# Fitting a nanobody to a strand and its neighbouring helices

How can one binder satisfy a strand's polar backbone, the greasy faces of nearby helices and a scattering of both positive and negative charges? That is the problem posed by this site on an N-acetyltransferase domain-containing protein from a marine sediment metagenome. All structures here are computed, and every change in binding is a prediction rather than a measurement.

Target sequence: MRPTKTIYRFLEDKDRDQITKLWNATDIPKFPTSYPEIVAERDGEIIGFLAIHHNQECVLVEPMLCQGRATYWGLWHALEAIFKSIGVTNYSFRLEPHRVAHERLANSRVKKGELRSLGYYKGYMWYERAVA

Starting nanobody: QVQLVESGGGLVQAGGTLKLSCAASGSTSHVLVMAWYRQAPGKQRELVASILNRSITNYADSVKGRFTISKDNAENTLYLRMNSLKPEDTAVYYCKALSYSDFKQYDYWGQGTQVTVSS

Predicted structure:
């Protein structure tokens, strides 16, 4: 019996078709303008992804899509391992209003002190995370 | 497993240029971050520059504008071009790679290459 391992790695060109299929299955009509950079892979299947944006002022994480709660946390933990390694100590993300499950989870994390809510701005709910 | 071998260090006069290389082998497709660290005698190891894939780079303030990190994905080789070198840049330079799977972080380090900048 072989344990199933989820690997968090960079996007490769071969992943593009699977990413498109994952997005189309969500009924979200627009593909994001920023393309995913980190994928979660298990047994050759892409089961989640996220993108990282940065500019001179901030680090922003989006878009994010994942199959299941374990993959959701795996992506965030992999992301924070990256950030610690490269000296990023703070990042932000935003949620579209219709993503109720993600907003509920983020708000639960705010109550636990893991996130800080920055409030609603330009059509999104914004959050900030301090990386240990 | 990922193995890292640095090269390109040496003795150089202040104001000079060096290019460090770090050859990566093994399970390199799973590497998320590569970075250069340095450690001067009596000091803690410190981040110099890092690269996420080929497009997201970060630099320590002390080296911004003088050092350039880059990566050749086809050759699995990380580079650090160091211009306008100062005696303060004297250190052992280490290559680091990071991978992540199943809630475990894996750090891989090279053996280091000495850079000595004479005044």

Numbering runs sequentially along each chain, not by an antibody scheme. Residues belong to the nanobody unless marked as the target's. Each mutant is compared with the parent sequence, the best design so far.

## 1. V33Y, N58V, D102S

Where does this mutant land relative to the parent sequence?

Prediction: Far below it. In the parent, V33 in CDR1 rests on target I82 and I86, N58 in CDR2 grazes target I86, and D102 in CDR3 hydrogen-bonds to the backbone of target T6. Tyrosine may crowd the helix, but the mutant has no reliable pose to check.

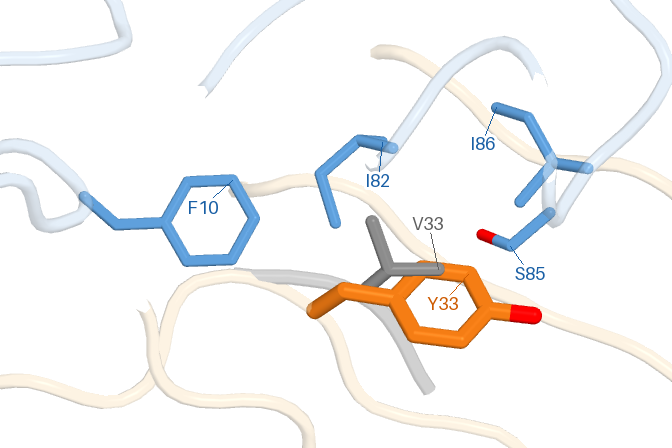
V33Y near target I82 and I86, with the old side chain gray, the new one orange and target residues blue. In every panel, a dashed line is a polar contact in that particular model; some don't hold up in repeat predictions, and the text doesn't count them.

## 2. V31A, L32R, F103M

Are these mutations favourable or unfavourable for binding?

Prediction: Unfavourable. V31 only brushes target F10, but L32 lies against target Y8, R9 and I82, and F103 against target W73, G74 and H77. The new pose is uncertain, though an arginine beside target R9 could plausibly be repelled.

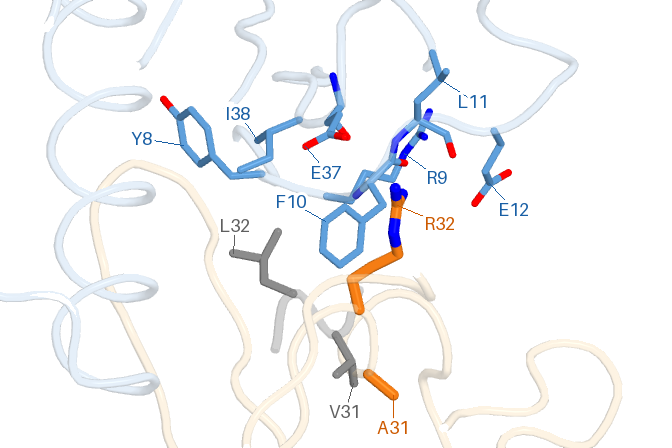
L32R and V31A, laid onto the parent's pose, near target Y8, R9 and F10.

## 3. L52I, N58T, D102W

Would you expect these mutations to help the nanobody engage the target?

Prediction: No, they should hinder it greatly. L52 normally bridges target F10 and I82, while N58 contributes little contact. Isoleucine shifts the branch point at 52, and tryptophan replaces the small, hydrogen-bonding D102. Without a dependable pose, neither can be singled out.

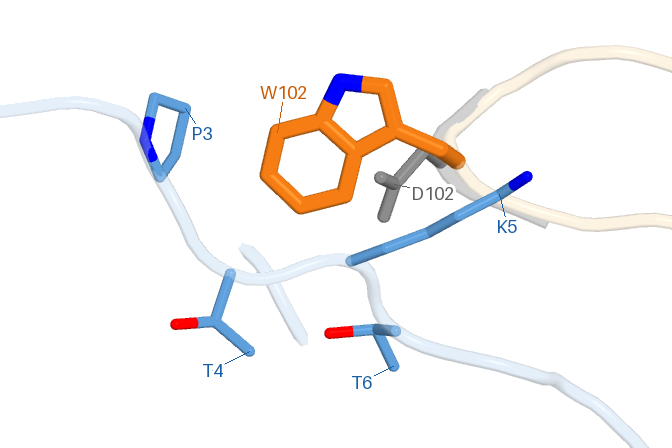
D102W beside target K5 and T6.

## 4. I56N, S101E, Q105Y

How does this mutant compare with the parent sequence?

Prediction: It falls far below. I56 leans on target H54, S101 meets target I7, and Q105 skims target A81. Putting a charge against isoleucine may be costly, but the model settles on no clear arrangement.

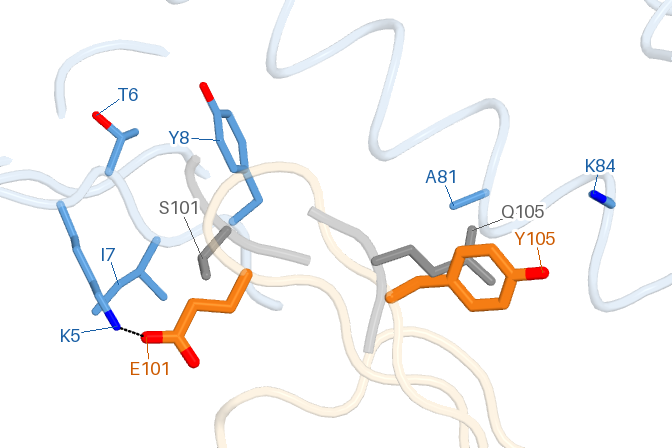
S101E and Q105Y with target I7, A81 and K84.

## 5. N58Y, K104H

Is this pair favourable or unfavourable for binding?

Prediction: Favourable. Where N58 hardly reaches target I86, Y58 covers target H54, I86 and V88 and hydrogen-bonds to that histidine. Position 104 has no lasting contact before or after, so tyrosine's reach is the likelier explanation. Both mutations enter the parent sequence.

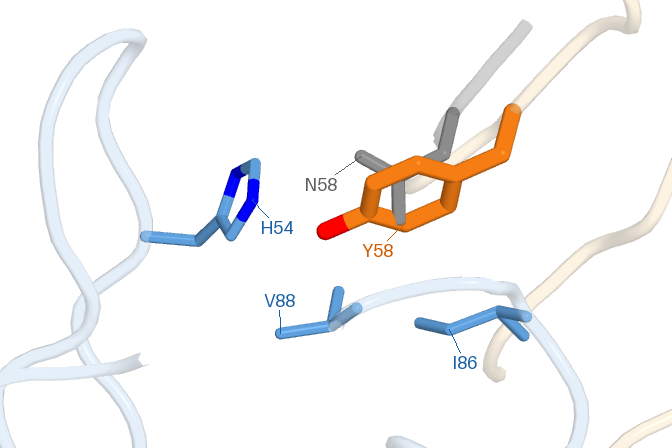
N58Y with target H54, I86 and V88.

## 6. L32F, Y58F, D102E

Should these mutations help the nanobody engage?

Prediction: No, they should be a major hindrance. Y58F removes the hydroxyl available to target H54, L32F adds bulk against target R9, F10 and I82, and D102E lengthens a side chain at the target's T6 backbone. No trustworthy pose emerges to separate these effects.

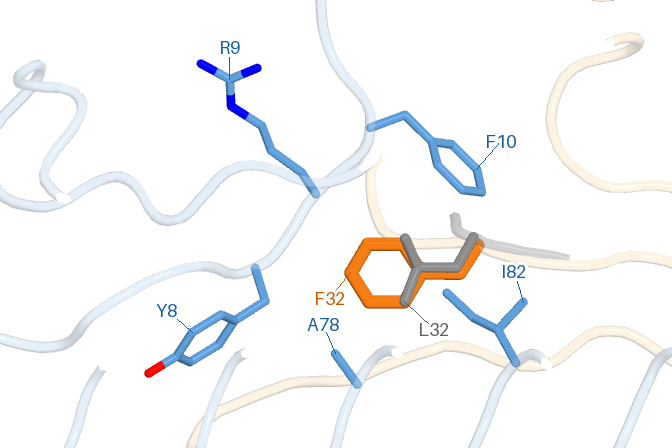
L32F among target R9, F10 and I82.

## 7. S29R, S50T, Y58T, S101A

Where does this mutant rank against the parent sequence?

Prediction: Above it. S29 scarcely touches the target, whereas R29 forms salt bridges with target E12 and E41, despite nearby target R9 and K14. T50 keeps its contact with target I86, and A101 with target I7.

T58 gives up tyrosine's hydrogen bond and most of its packing, and Q105 loosens from target A81. The salt bridges may outweigh those losses. All four mutations carry forward.

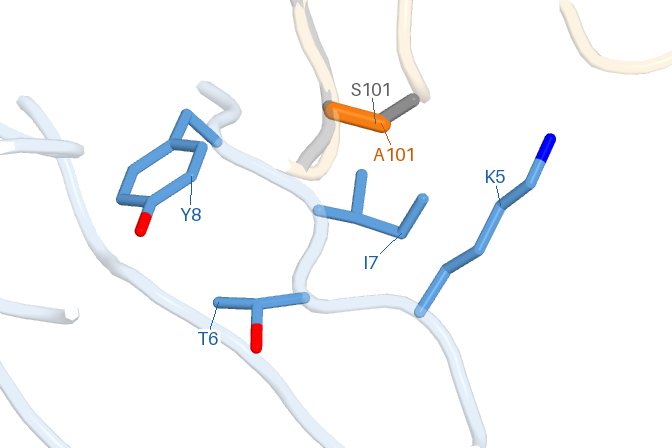
S101A beside target I7 and Y8.

## 8. T58S, F103Y, Y106V

Are these changes favourable for binding?

Prediction: No, strongly unfavourable. Y103 still meets target W73, G74 and H77, but trades packing on target A70 for a hydrogen bond to its backbone. V106 loses a faint contact with target K5, S58 still grazes target I86, and R29 gains packing on target R9. These small shifts do not readily explain so large a drop.

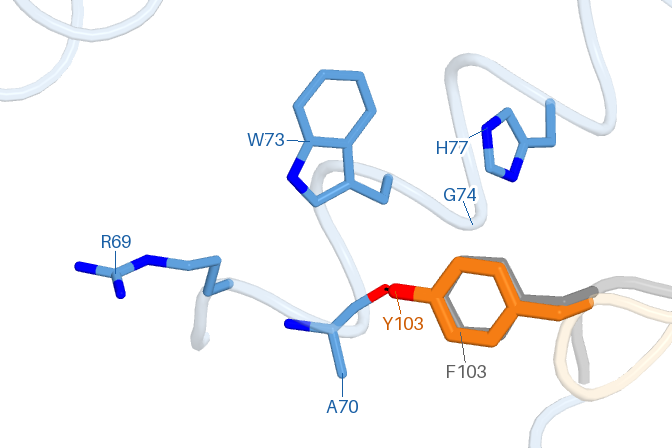
F103Y with target A70, W73, G74 and H77.

## 9. N53G, Q105E

Would you expect this pair to improve engagement?

Prediction: No, it should weaken it sharply. Yet E105 turns a glancing contact with target A81 into packing and adds a salt bridge to target K84. G53, like N53, just brushes target F10. The contacts leave the loss unexplained, although glycine might make CDR2 too flexible.

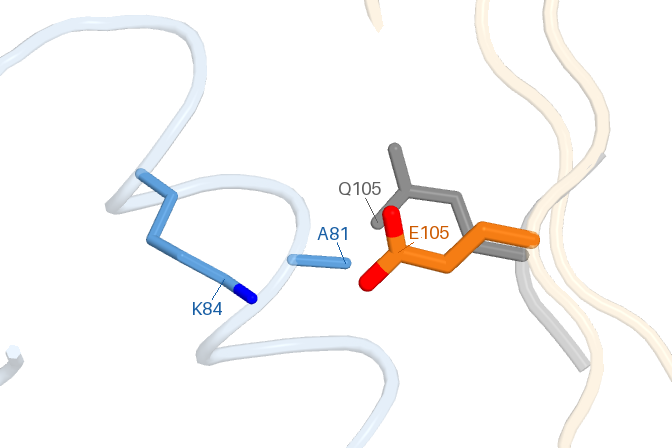
Q105E beside target A81 and K84.

## 10. L32V, N53M, Y100W, A101P

Does this mutant land above or below the parent sequence?

Prediction: Far below, with no convincing pose. Y100 pairs its backbone with target Y8, and A101 sits on target I7, so a larger ring followed by proline could distort that pairing. Valine also shortens the reach of position 32 toward target I82, while methionine replaces a light contact with target F10.

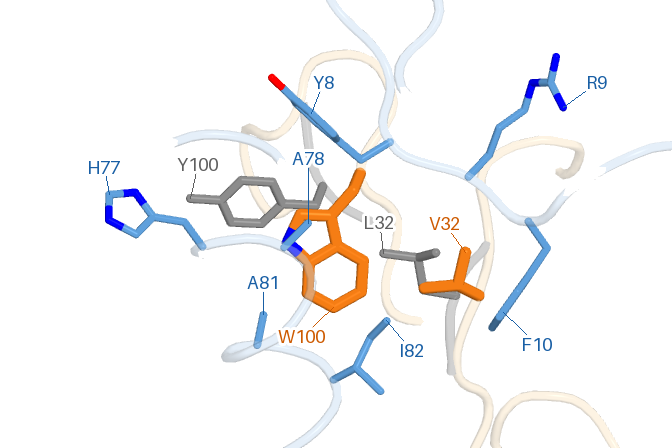
Y100W and L32V, laid onto the parent's pose, near target Y8, H77 and I82.

## 11. V31Y, V33P, N53S

Is this combination favourable or unfavourable for binding?

Prediction: Very unfavourable. V31 and N53 lie at the edge of target F10, and V33 sits against target I82. Proline removes a backbone NH and may reshape CDR1, but the mutant cannot be placed with confidence.

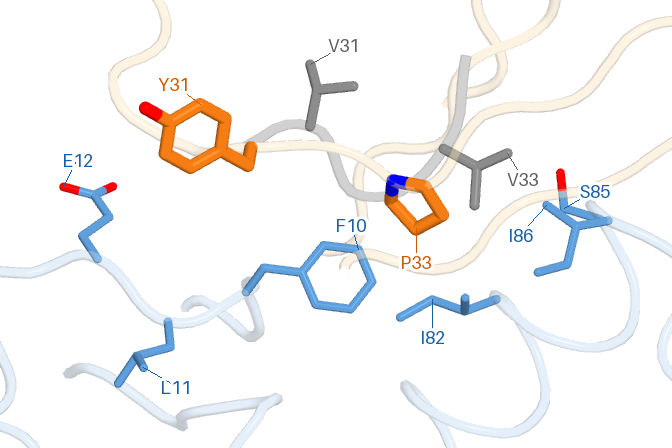
V33P and V31Y near target F10, I82 and I86.

## 12. R29F, L32F, I56L, F103L

Would these mutations help the nanobody engage?

Prediction: No, they should hinder it severely. Phenylalanine cannot keep R29's salt bridges to target E12 and E41. The other mutations reshape hydrophobic contacts: 32 on target I82, 56 on target H54 and 103 on target W73. The pose is too uncertain to apportion blame.

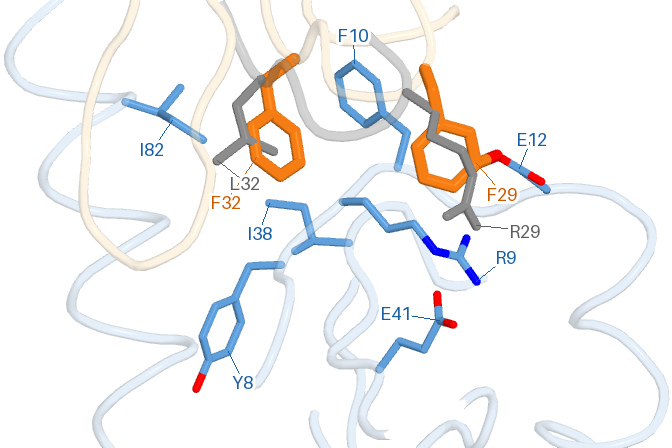
L32F and R29F near target F10, E12, E41 and I82.

## 13. L32Y, L98A, Y100D

Where does this mutant stand relative to the parent sequence?

Prediction: Far below it, with its placement unresolved. Y100 lies against target Y8, H77, A78 and A81, a largely nonpolar patch where aspartate would probably pay to shed water. L32Y again enlarges a central side chain, and L98A trims one that skims target A81 and S85.

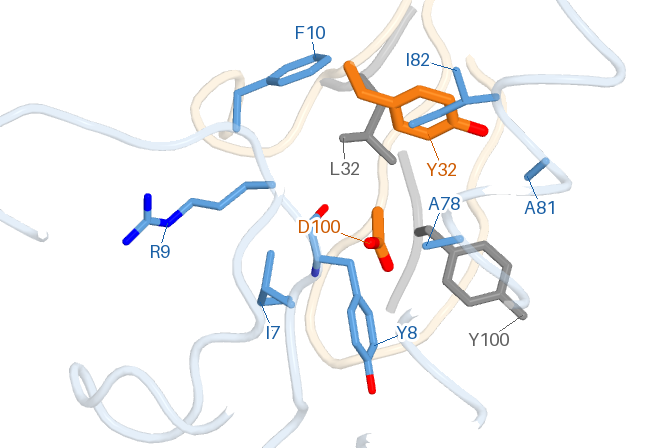
Y100D and L32Y, laid onto the parent's pose, near target Y8, A78 and I82.

## 14. V31T, L32M, L52M, T58G

Do these mutations favour binding?

Prediction: No, they strongly disfavour it. M32 exchanges target F10 for target Y8 and I38, M52 keeps leucine's partners, and T31 still skims target F10. G58 loses touch with target I86, while V33 gains it and R29 packs on target R9. Contacts alone do not account for the drop; flexible methionines and glycine may cost more to hold still.

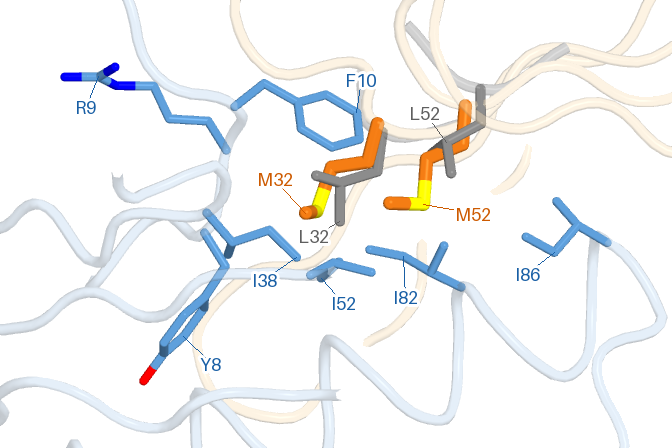
L32M and L52M with target Y8, F10, I38 and I82.

## 15. H30Y, Y100V, Q105E

Would you expect these mutations to help engagement?

Prediction: Yes, they should help. Y30 keeps histidine's contact with target I7 and adds target R9. V100 releases target H77 and A81 but preserves the backbone pairing with target Y8. E105 again packs on target A81 and bridges to target K84, which makes N53G the likelier culprit in mutant 9.

Nearby, R29 packs on target R9 and E12, L32 gains target Y8, and A101 leaves target I7. No mutation earns sole credit, and all three are kept.

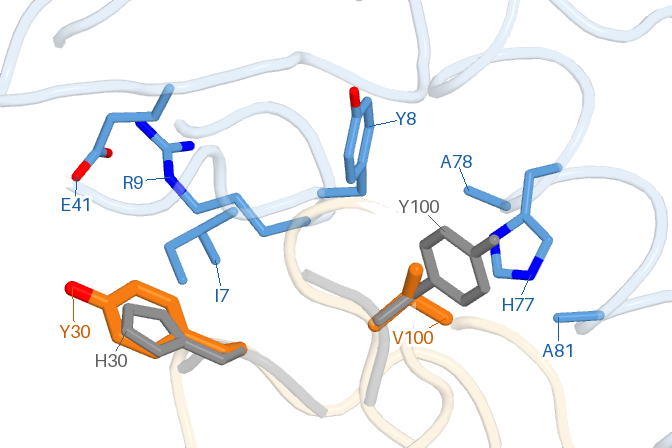
Y100V and H30Y with target I7, Y8, R9 and A78.

## What this target wants

Mutant 15 is the best design overall, carrying S29R, H30Y, S50T, N58T, Y100V, S101A, K104H and Q105E. Its predicted binding is far better than the starting nanobody's, although the modelled interface is only moderately confident.

Final sequence: QVQLVESGGGLVQAGGTLKLSCAASGSTRYVLVMAWYRQAPGKQRELVATILNRSITTYADSVKGRFTISKDNAENTLYLRMNSLKPEDTAVYYCKALSVADFHEYDYWGQGTQVTVSS

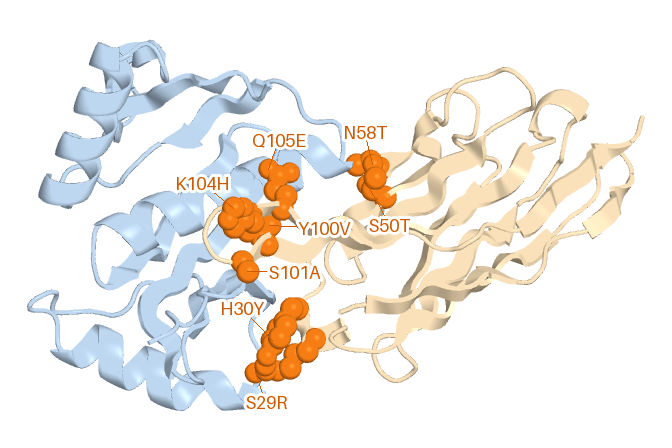
The final complex, with the target pale blue, the nanobody pale orange and side chains that differ from the start as orange spheres.

The predictions favour a hydrophobic centre: L32, V33 and L52 around target F10 and I82, T50 on target I86, and F103 on the helix bearing target W73. Along the target's strand they favour Y30 over target I7 and R9, a nonpolar residue at 100 whose backbone pairs with target Y8, and D102 bonding to target T6. At the rim they favour complementary charges, with R29 facing target E12 and E41, and E105 facing target K84.

They argue for caution about replacing L32, D102 or F103, adding charge to the nonpolar centre, or introducing glycine or proline. Every mutant that does so is predicted to bind worse, though always with other mutations present.